Nanobody designs against a Listeria booriae CPCC domain protein

This site on the cysteine-rich CPCC domain-containing protein of Listeria booriae poses a mixed chemical problem. A binder has to accommodate a glutamate-rich strand, nearby hydrophobic side chains and the end of a helix, covering nonpolar surface without leaving buried polar groups unpaired.

Target sequence: MNHEEEVLLECFCCHYLTIKERGNYEICAVCGWEDDGSNNKEIYSNANHMTLLEGQANFQKKHHSIKTIDLEISLKIREKYFLAE

Starting nanobody: QVQLQESGGGLVQAGGSLRLSCTTSGFTLSIDRLSWFRQAPGEEREFVGAIEVRTGSTYYADSVKGRFTISRDNAKNTFYLQMNSLKTEDTAVYYCAAVIRRPLGYLGYRITIYWGQGTQVTVSS

This is the structural model for those sequences.
Amino acid sequence: MNHEEEVLLECFCCHYLTIKERGNYEICAVCGWEDDGSNNKEIYSNANHMTLLEGQANFQKKHHSIKTIDLEISLKIREKYFLAE
Amino acid sequence: QVQLQESGGGLVQAGGSLRLSCTTSGFTLSIDRLSWFRQAPGEEREFVGAIEVRTGSTYYADSVKGRFTISRDNAKNTFYLQMNSLKTEDTAVYYCAAVIRRPLGYLGYRITIYWGQGTQVTVSS
């Protein structure tokens, strides 16, 4: 009752801790990346219809600074999830 | 022994103010986030606001934004929820929480949330 624990994995696209099981095609609650298990930036992801590098670039374009990212991420997402590192 | 102790709850008239305190002790690992939650009877626990300890960044639920402010006093291991312009719908048990994030190598991170016991806030019309 005094504490709760959970293990979360980093989304390879946005680096938030949003993934419960690697490679299970979970959709990241922060950036929408469907986790096919790959951390290879250059491999085309059929589930996401782009490479991971393209997904990362699209996420960065929406949030072009750390302050901008903080302001644009919804409060519920920030309350529930952490940026890795 | 890890402890979180809330204080400062009570009865207050609508439009009034109240400051809650949460004192942390016994933590051997650095706390990453300090948060306030609230729960009215028969309702699910609701996020109120948080402070990211490393950066000092604060953020709040829409329902309290502009009325509530979180601050810290590192010298006393205490953080606060300043509640202004209180409404009857702010009536709830308020809980502080401390979140610790620990890396597990390549497997991810362990997220641990420690909860306080709660303090009652009642806002009368």

Nothing here is measured in a lab, and every structure and outcome comes from computational prediction. Positions are numbered sequentially along each chain, without an antibody numbering scheme.

In the starting design, which is the first lead, binder Y109, I111 and I113 in CDR3 and W115 in the framework pair their backbones with target L8, E6, E4 and N2, respectively. Binder R33, V99, R101 and I111 gather around target F82, while binder F47 and Y59 rest against the target helix that carries L75.

Design 1. The edit is I to N at position 111 in CDR3, and computed binding goes down sharply. Binder I111 hydrogen bonds to the backbone of target E6 and lays its side chain against target F82. With asparagine, the calculation finds no reliable bound arrangement. A small polar amide is probably a poor substitute for hydrocarbon beside that ring.

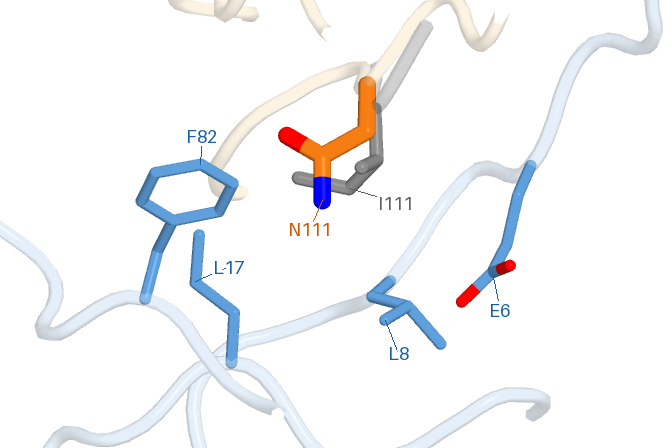
I to N at position 111, with the old side chain in gray, the new one in orange, and target E6, L8, L17 and F82 in blue. Throughout, dashed lines are the polar contacts of just the one model drawn; the text goes by what most predictions agree on, which may be fewer bonds.

Design 2. With L to H at position 107 in CDR3, predicted affinity is much higher, and this becomes the current lead. The leucine only grazes target L9. The histidine pairs its backbone with target E10, makes a further hydrogen bond to that glutamate and rests on target F12. Its compact polar ring plausibly suits both neighbors while the backbone pairing extends past the target strand.

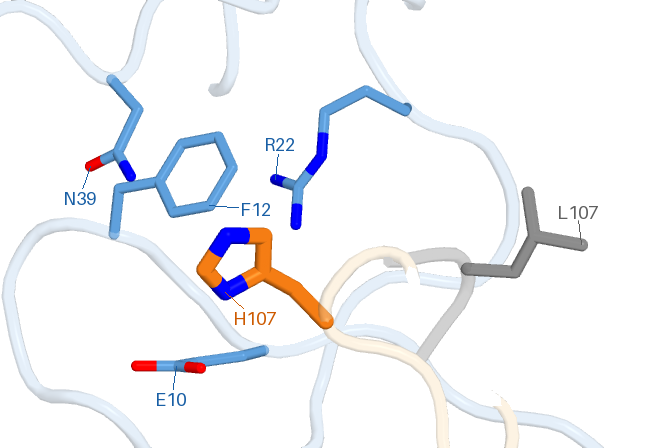
L to H at position 107 near target E10, F12, R22 and N39, with the old binder overlaid on the new pose.

Design 3. R to W at position 110 in CDR3 is strongly disfavored by the calculation. The arginine lies against target E5. Tryptophan keeps that contact and adds a hydrogen bond, while binder R101 loses touch with target L17. Removing a positive charge beside an acidic strand may cost more than the new bond returns.

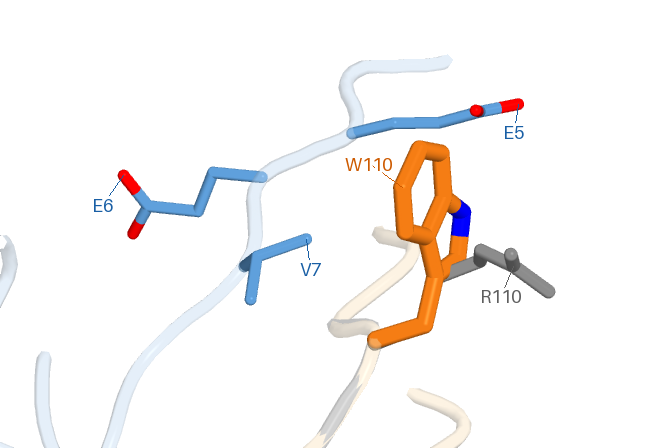
R to W at position 110, beside target E5, E6 and V7.

Design 4. Changing H to R at position 107 sends computed binding far down. Arginine retains the backbone pairing with target E10 and the contact with target F12, and replaces histidine's other hydrogen bond with a salt bridge to E10. These contacts look reasonable and do not explain the loss.

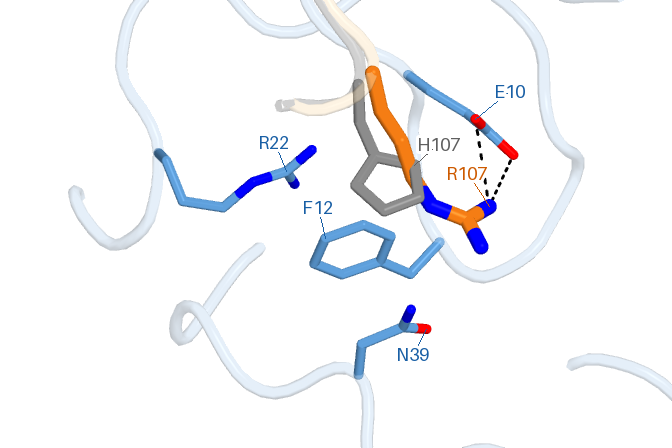
H to R at position 107, with target E10, F12, R22 and N39.

Design 5. For I to R at position 111, predicted affinity is much lower. Isoleucine pairs with target E6 and touches target F82, whereas the arginine design cannot be placed on the target with confidence. A long, charged side chain presumably fits badly against this nonpolar surface.

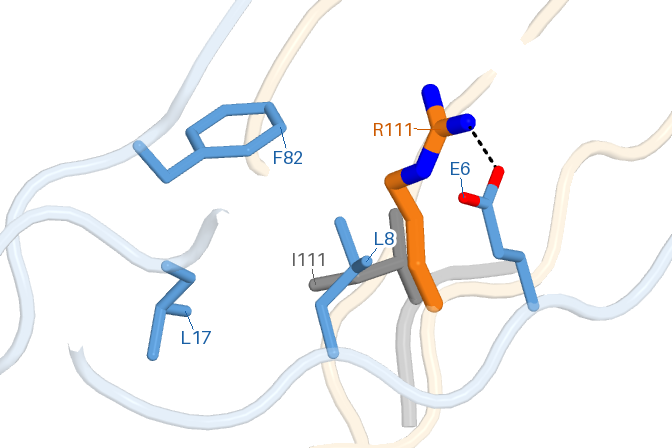
I to R at position 111, among target E6, L8, L17 and F82.

Design 6. The edit is R to L at position 101 in CDR3, and computed binding goes up. Leucine gives up arginine's hydrogen bond to the backbone of target L83 but still covers target L17 and F82. Binder I111 also gains contacts with target L8 and L17, suggesting that the hydrophobic cluster closes better around an uncharged side chain. The current lead now carries L101 and H107.

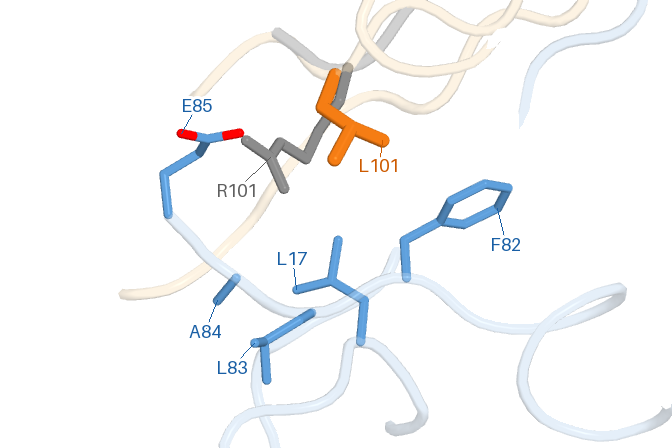
R to L at position 101, with target L17, F82, L83, A84 and E85.

Design 7. Y to I at position 109 in CDR3 is heavily disfavored by the calculation. Besides pairing with target L8, the tyrosine lies across target L17, A84 and E85 and hydrogen bonds to the E85 backbone. The isoleucine design yields no dependable pose. A shorter side chain with no polar tip probably cannot span from the strand to the target's C-terminal residues.

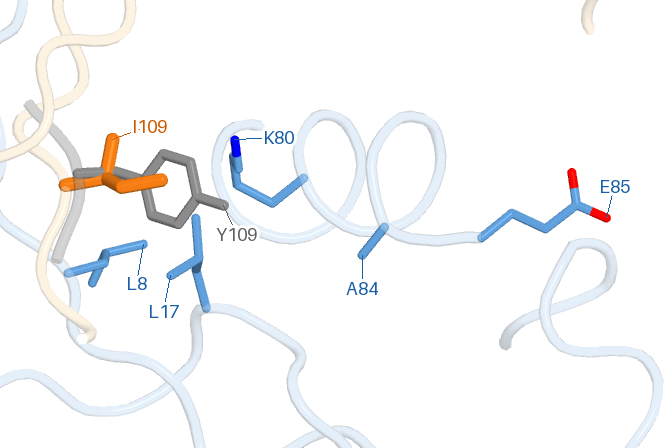
Y to I at position 109, near target L8, L17, A84 and E85.

Design 8. With H to G at position 107, predicted affinity is lower. Glycine keeps the backbone pairing with target E10 but loses the additional hydrogen bond and the contact with target F12, which suggests that the histidine side chain itself contributes. Elsewhere, binder R33 loses its bond to the target E79 backbone, while binder V2 and F37 pick up contacts with target M1 and E79, respectively.

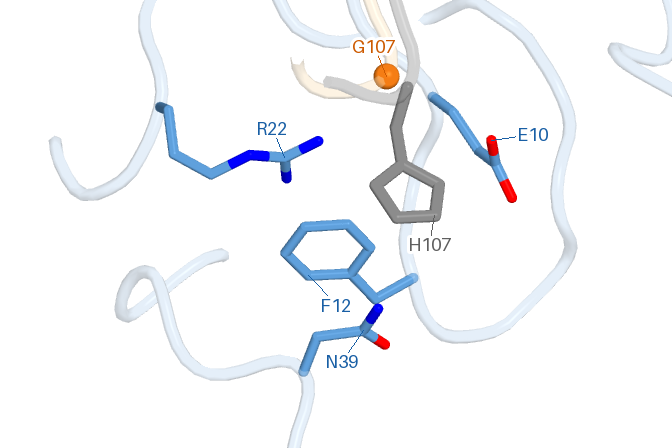
H to G at position 107, with target E10, F12, R22 and N39.

Design 9. After I to A at position 111, computed binding goes down steeply. Alanine still pairs with target E6 and touches target L8, but it no longer reaches target L17 or F82. Binder Y59 also comes off target L75. Since the backbone bond survives, the likely cost is the missing nonpolar bulk.

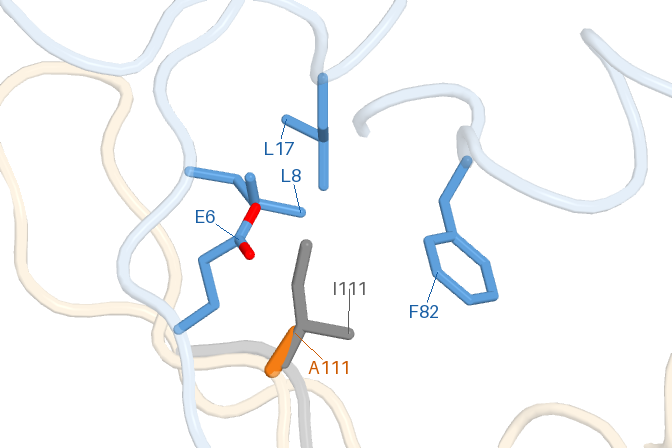
I to A at position 111, among target E6, L8, L17 and F82.

Design 10. R to Q at position 33 in CDR1 is disfavored by the calculation. The arginine hydrogen bonds to the backbone of target R78, E79 and Y81 and leans on target F82. Its positive, donor-rich tip is a natural partner for carbonyls at the end of a helix. Glutamine loses those bonds and only brushes F82, and binder Y59 and L101 lose their packing with target R78 and L17, respectively.

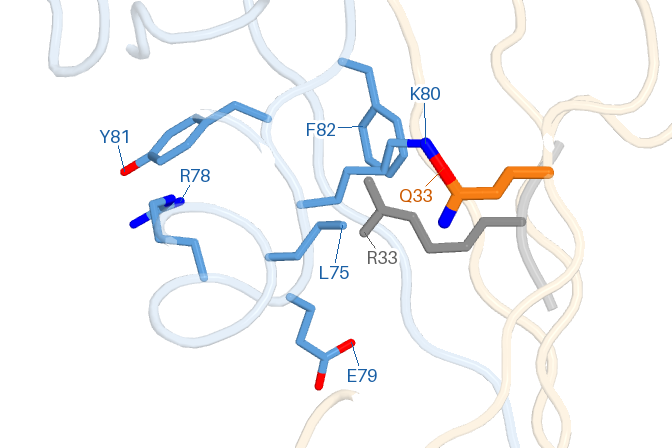
R to Q at position 33, beside target L75 and R78 through F82.

Design 11. With R to N at position 33, computed binding goes down. Asparagine stays against target F82 but makes none of arginine's bonds to the target backbone. Touching the ring is apparently not enough, and the amide is probably too short to cap the helix.

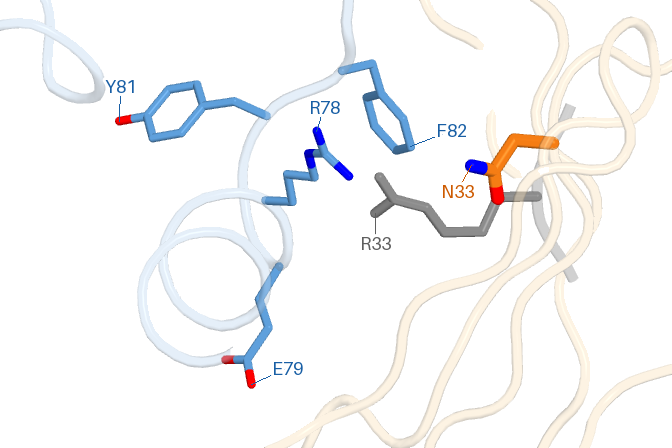
R to N at position 33, with target R78, E79, Y81 and F82.

Design 12. The edit is I to K at position 111, and predicted affinity is lower. Lysine keeps the backbone pairing and the contacts with target L8 and F82, loses target L17 and adds a salt bridge to target E6. Along the helix, binder F47 leaves target L75 and E79, binder R33 loses its bond to target R78, and binder D62 gains a salt bridge to target K76. Lysine's flexible stem and paired charge may explain why it costs less than the earlier replacements here.

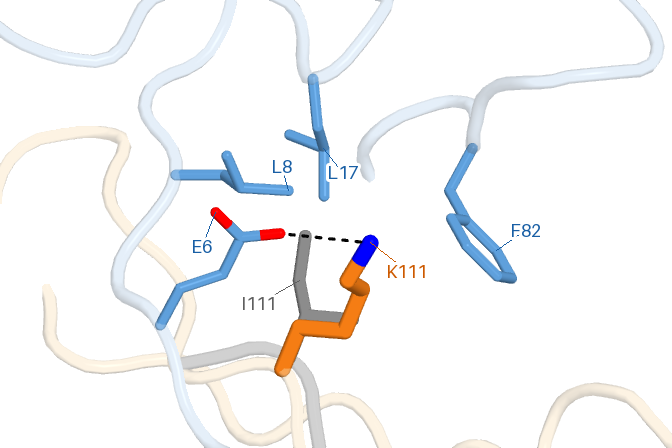
I to K at position 111, near target E6, L8, L17 and F82.

Design 13. D to T at position 32 in CDR1 is favored by the calculation. The aspartate has no consistent contact with the target. Threonine hydrogen bonds to target E85, and binder L101 now touches that residue too. The gain plausibly comes from replacing a negative charge near a glutamate with a neutral donor. T32 joins L101 and H107 in the current lead.

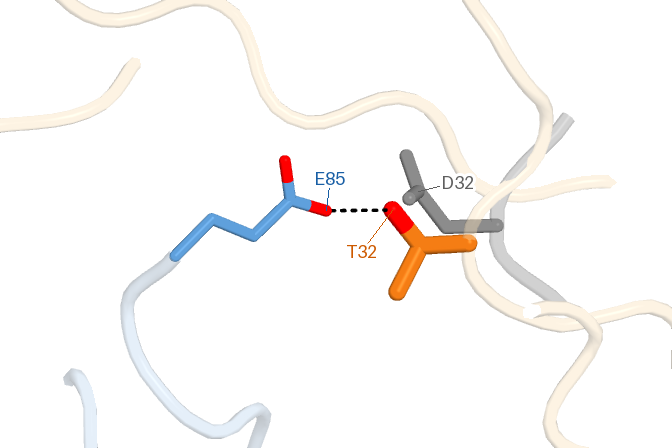
D to T at position 32, beside target E85.

Design 14. For R to E at position 33, predicted affinity is lower. Glutamate forms a salt bridge with target K80, but it cannot donate arginine's hydrogen bonds to backbone carbonyls, and it loses the packing with target E79 and F82. Binder T32 also releases target E85, and binder F47 and Y59 leave target L75. The new charge pair seems too little compensation.

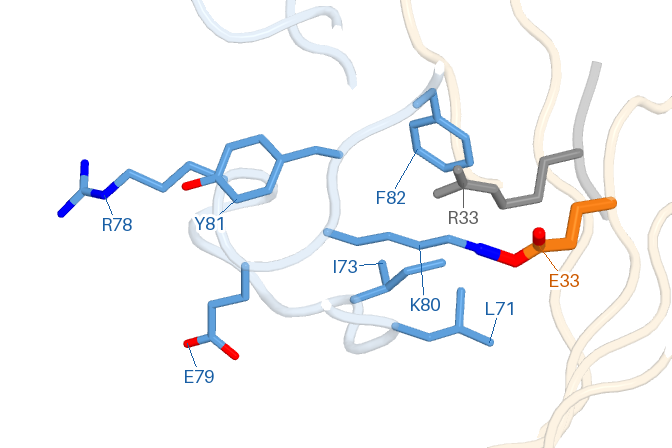
R to E at position 33, with target L71, I73 and R78 through F82.

Design 15. R to Q at position 33, this time on the lead containing T32, sends computed binding far down. Glutamine again loses the backbone bonds and hardly meets target F82. Binder Y59 loses its hydrogen bond to target R78, binder L101 its contact with target E85, and binder R110 its salt bridge to target E5. The penalty exceeds that in design 10, perhaps because more of this lead's interface depends on the arginine.

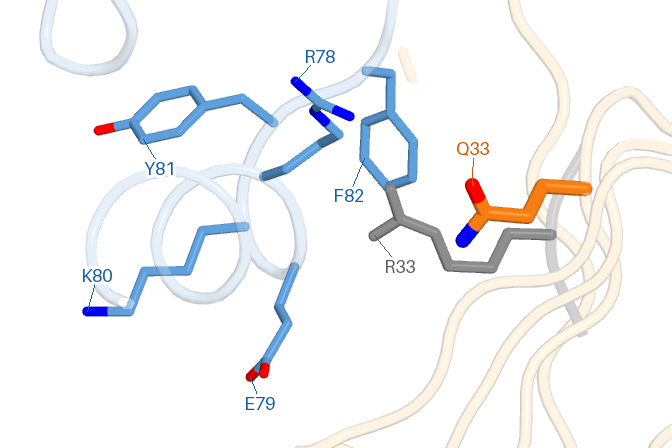
R to Q at position 33, beside target R78 through F82.

Design 16. With Y to R at position 109, computed binding goes down. Arginine preserves the pairing with target L8 and the contact with target L17, but bonds to the backbone of target A84 instead of E85. Binder T32 and L101 both lose target E85, and binder R110 loses its salt bridge to target E5. Arginine's reach and polar tip may let it imitate tyrosine in part, as isoleucine cannot.

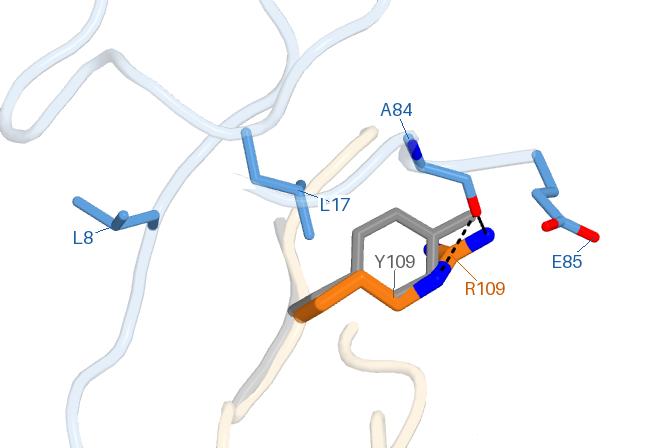
Y to R at position 109, with target L8, L17, A84 and E85.

The best design overall is design 13, which combines D to T at position 32, R to L at position 101 and L to H at position 107. Its predicted affinity is much higher than that of the start, and its interface is modelled with confidence.

Final nanobody: QVQLQESGGGLVQAGGSLRLSCTTSGFTLSITRLSWFRQAPGEEREFVGAIEVRTGSTYYADSVKGRFTISRDNAKNTFYLQMNSLKTEDTAVYYCAAVILRPLGYHGYRITIYWGQGTQVTVSS

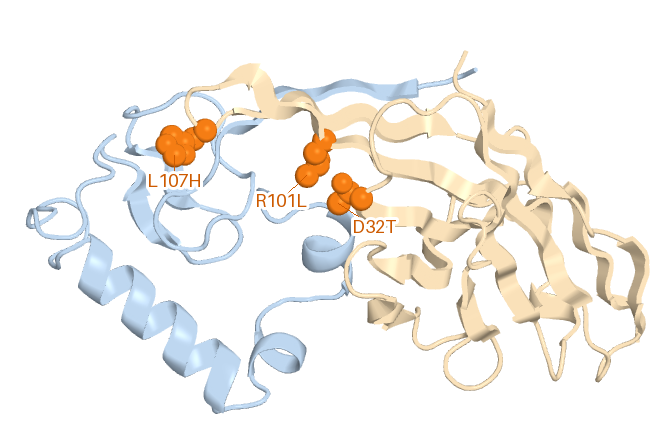
The whole final complex, with the target in pale blue, the binder in pale orange and the side chains that differ from the start as orange spheres.

The predictions favor a binder that pairs its backbone along the target from N2 to E10 and covers the hydrophobic patch of target L8, L17 and F82. On the binder, that means isoleucine's nonpolar bulk at 111, leucine over arginine at 101, and tyrosine at 109, whose ring and hydroxyl reach the target's C-terminal end. Around this core, they favor arginine at 33 to bond with the backbone where the target helix ends, histidine at 107 against target E10 and F12, and a neutral donor, threonine, at 32 beside target E85. Arginine is preferred to tryptophan at 110, next to target E5.

The calculations argue against small, polar or charged side chains at 111, amides or an acid at 33, isoleucine or arginine at 109, and leucine, glycine or arginine at 107. They also caution against trading an existing fit for a salt bridge: binder R107, K111 and E33 each form one, and each has lower predicted affinity than the lead it comes from.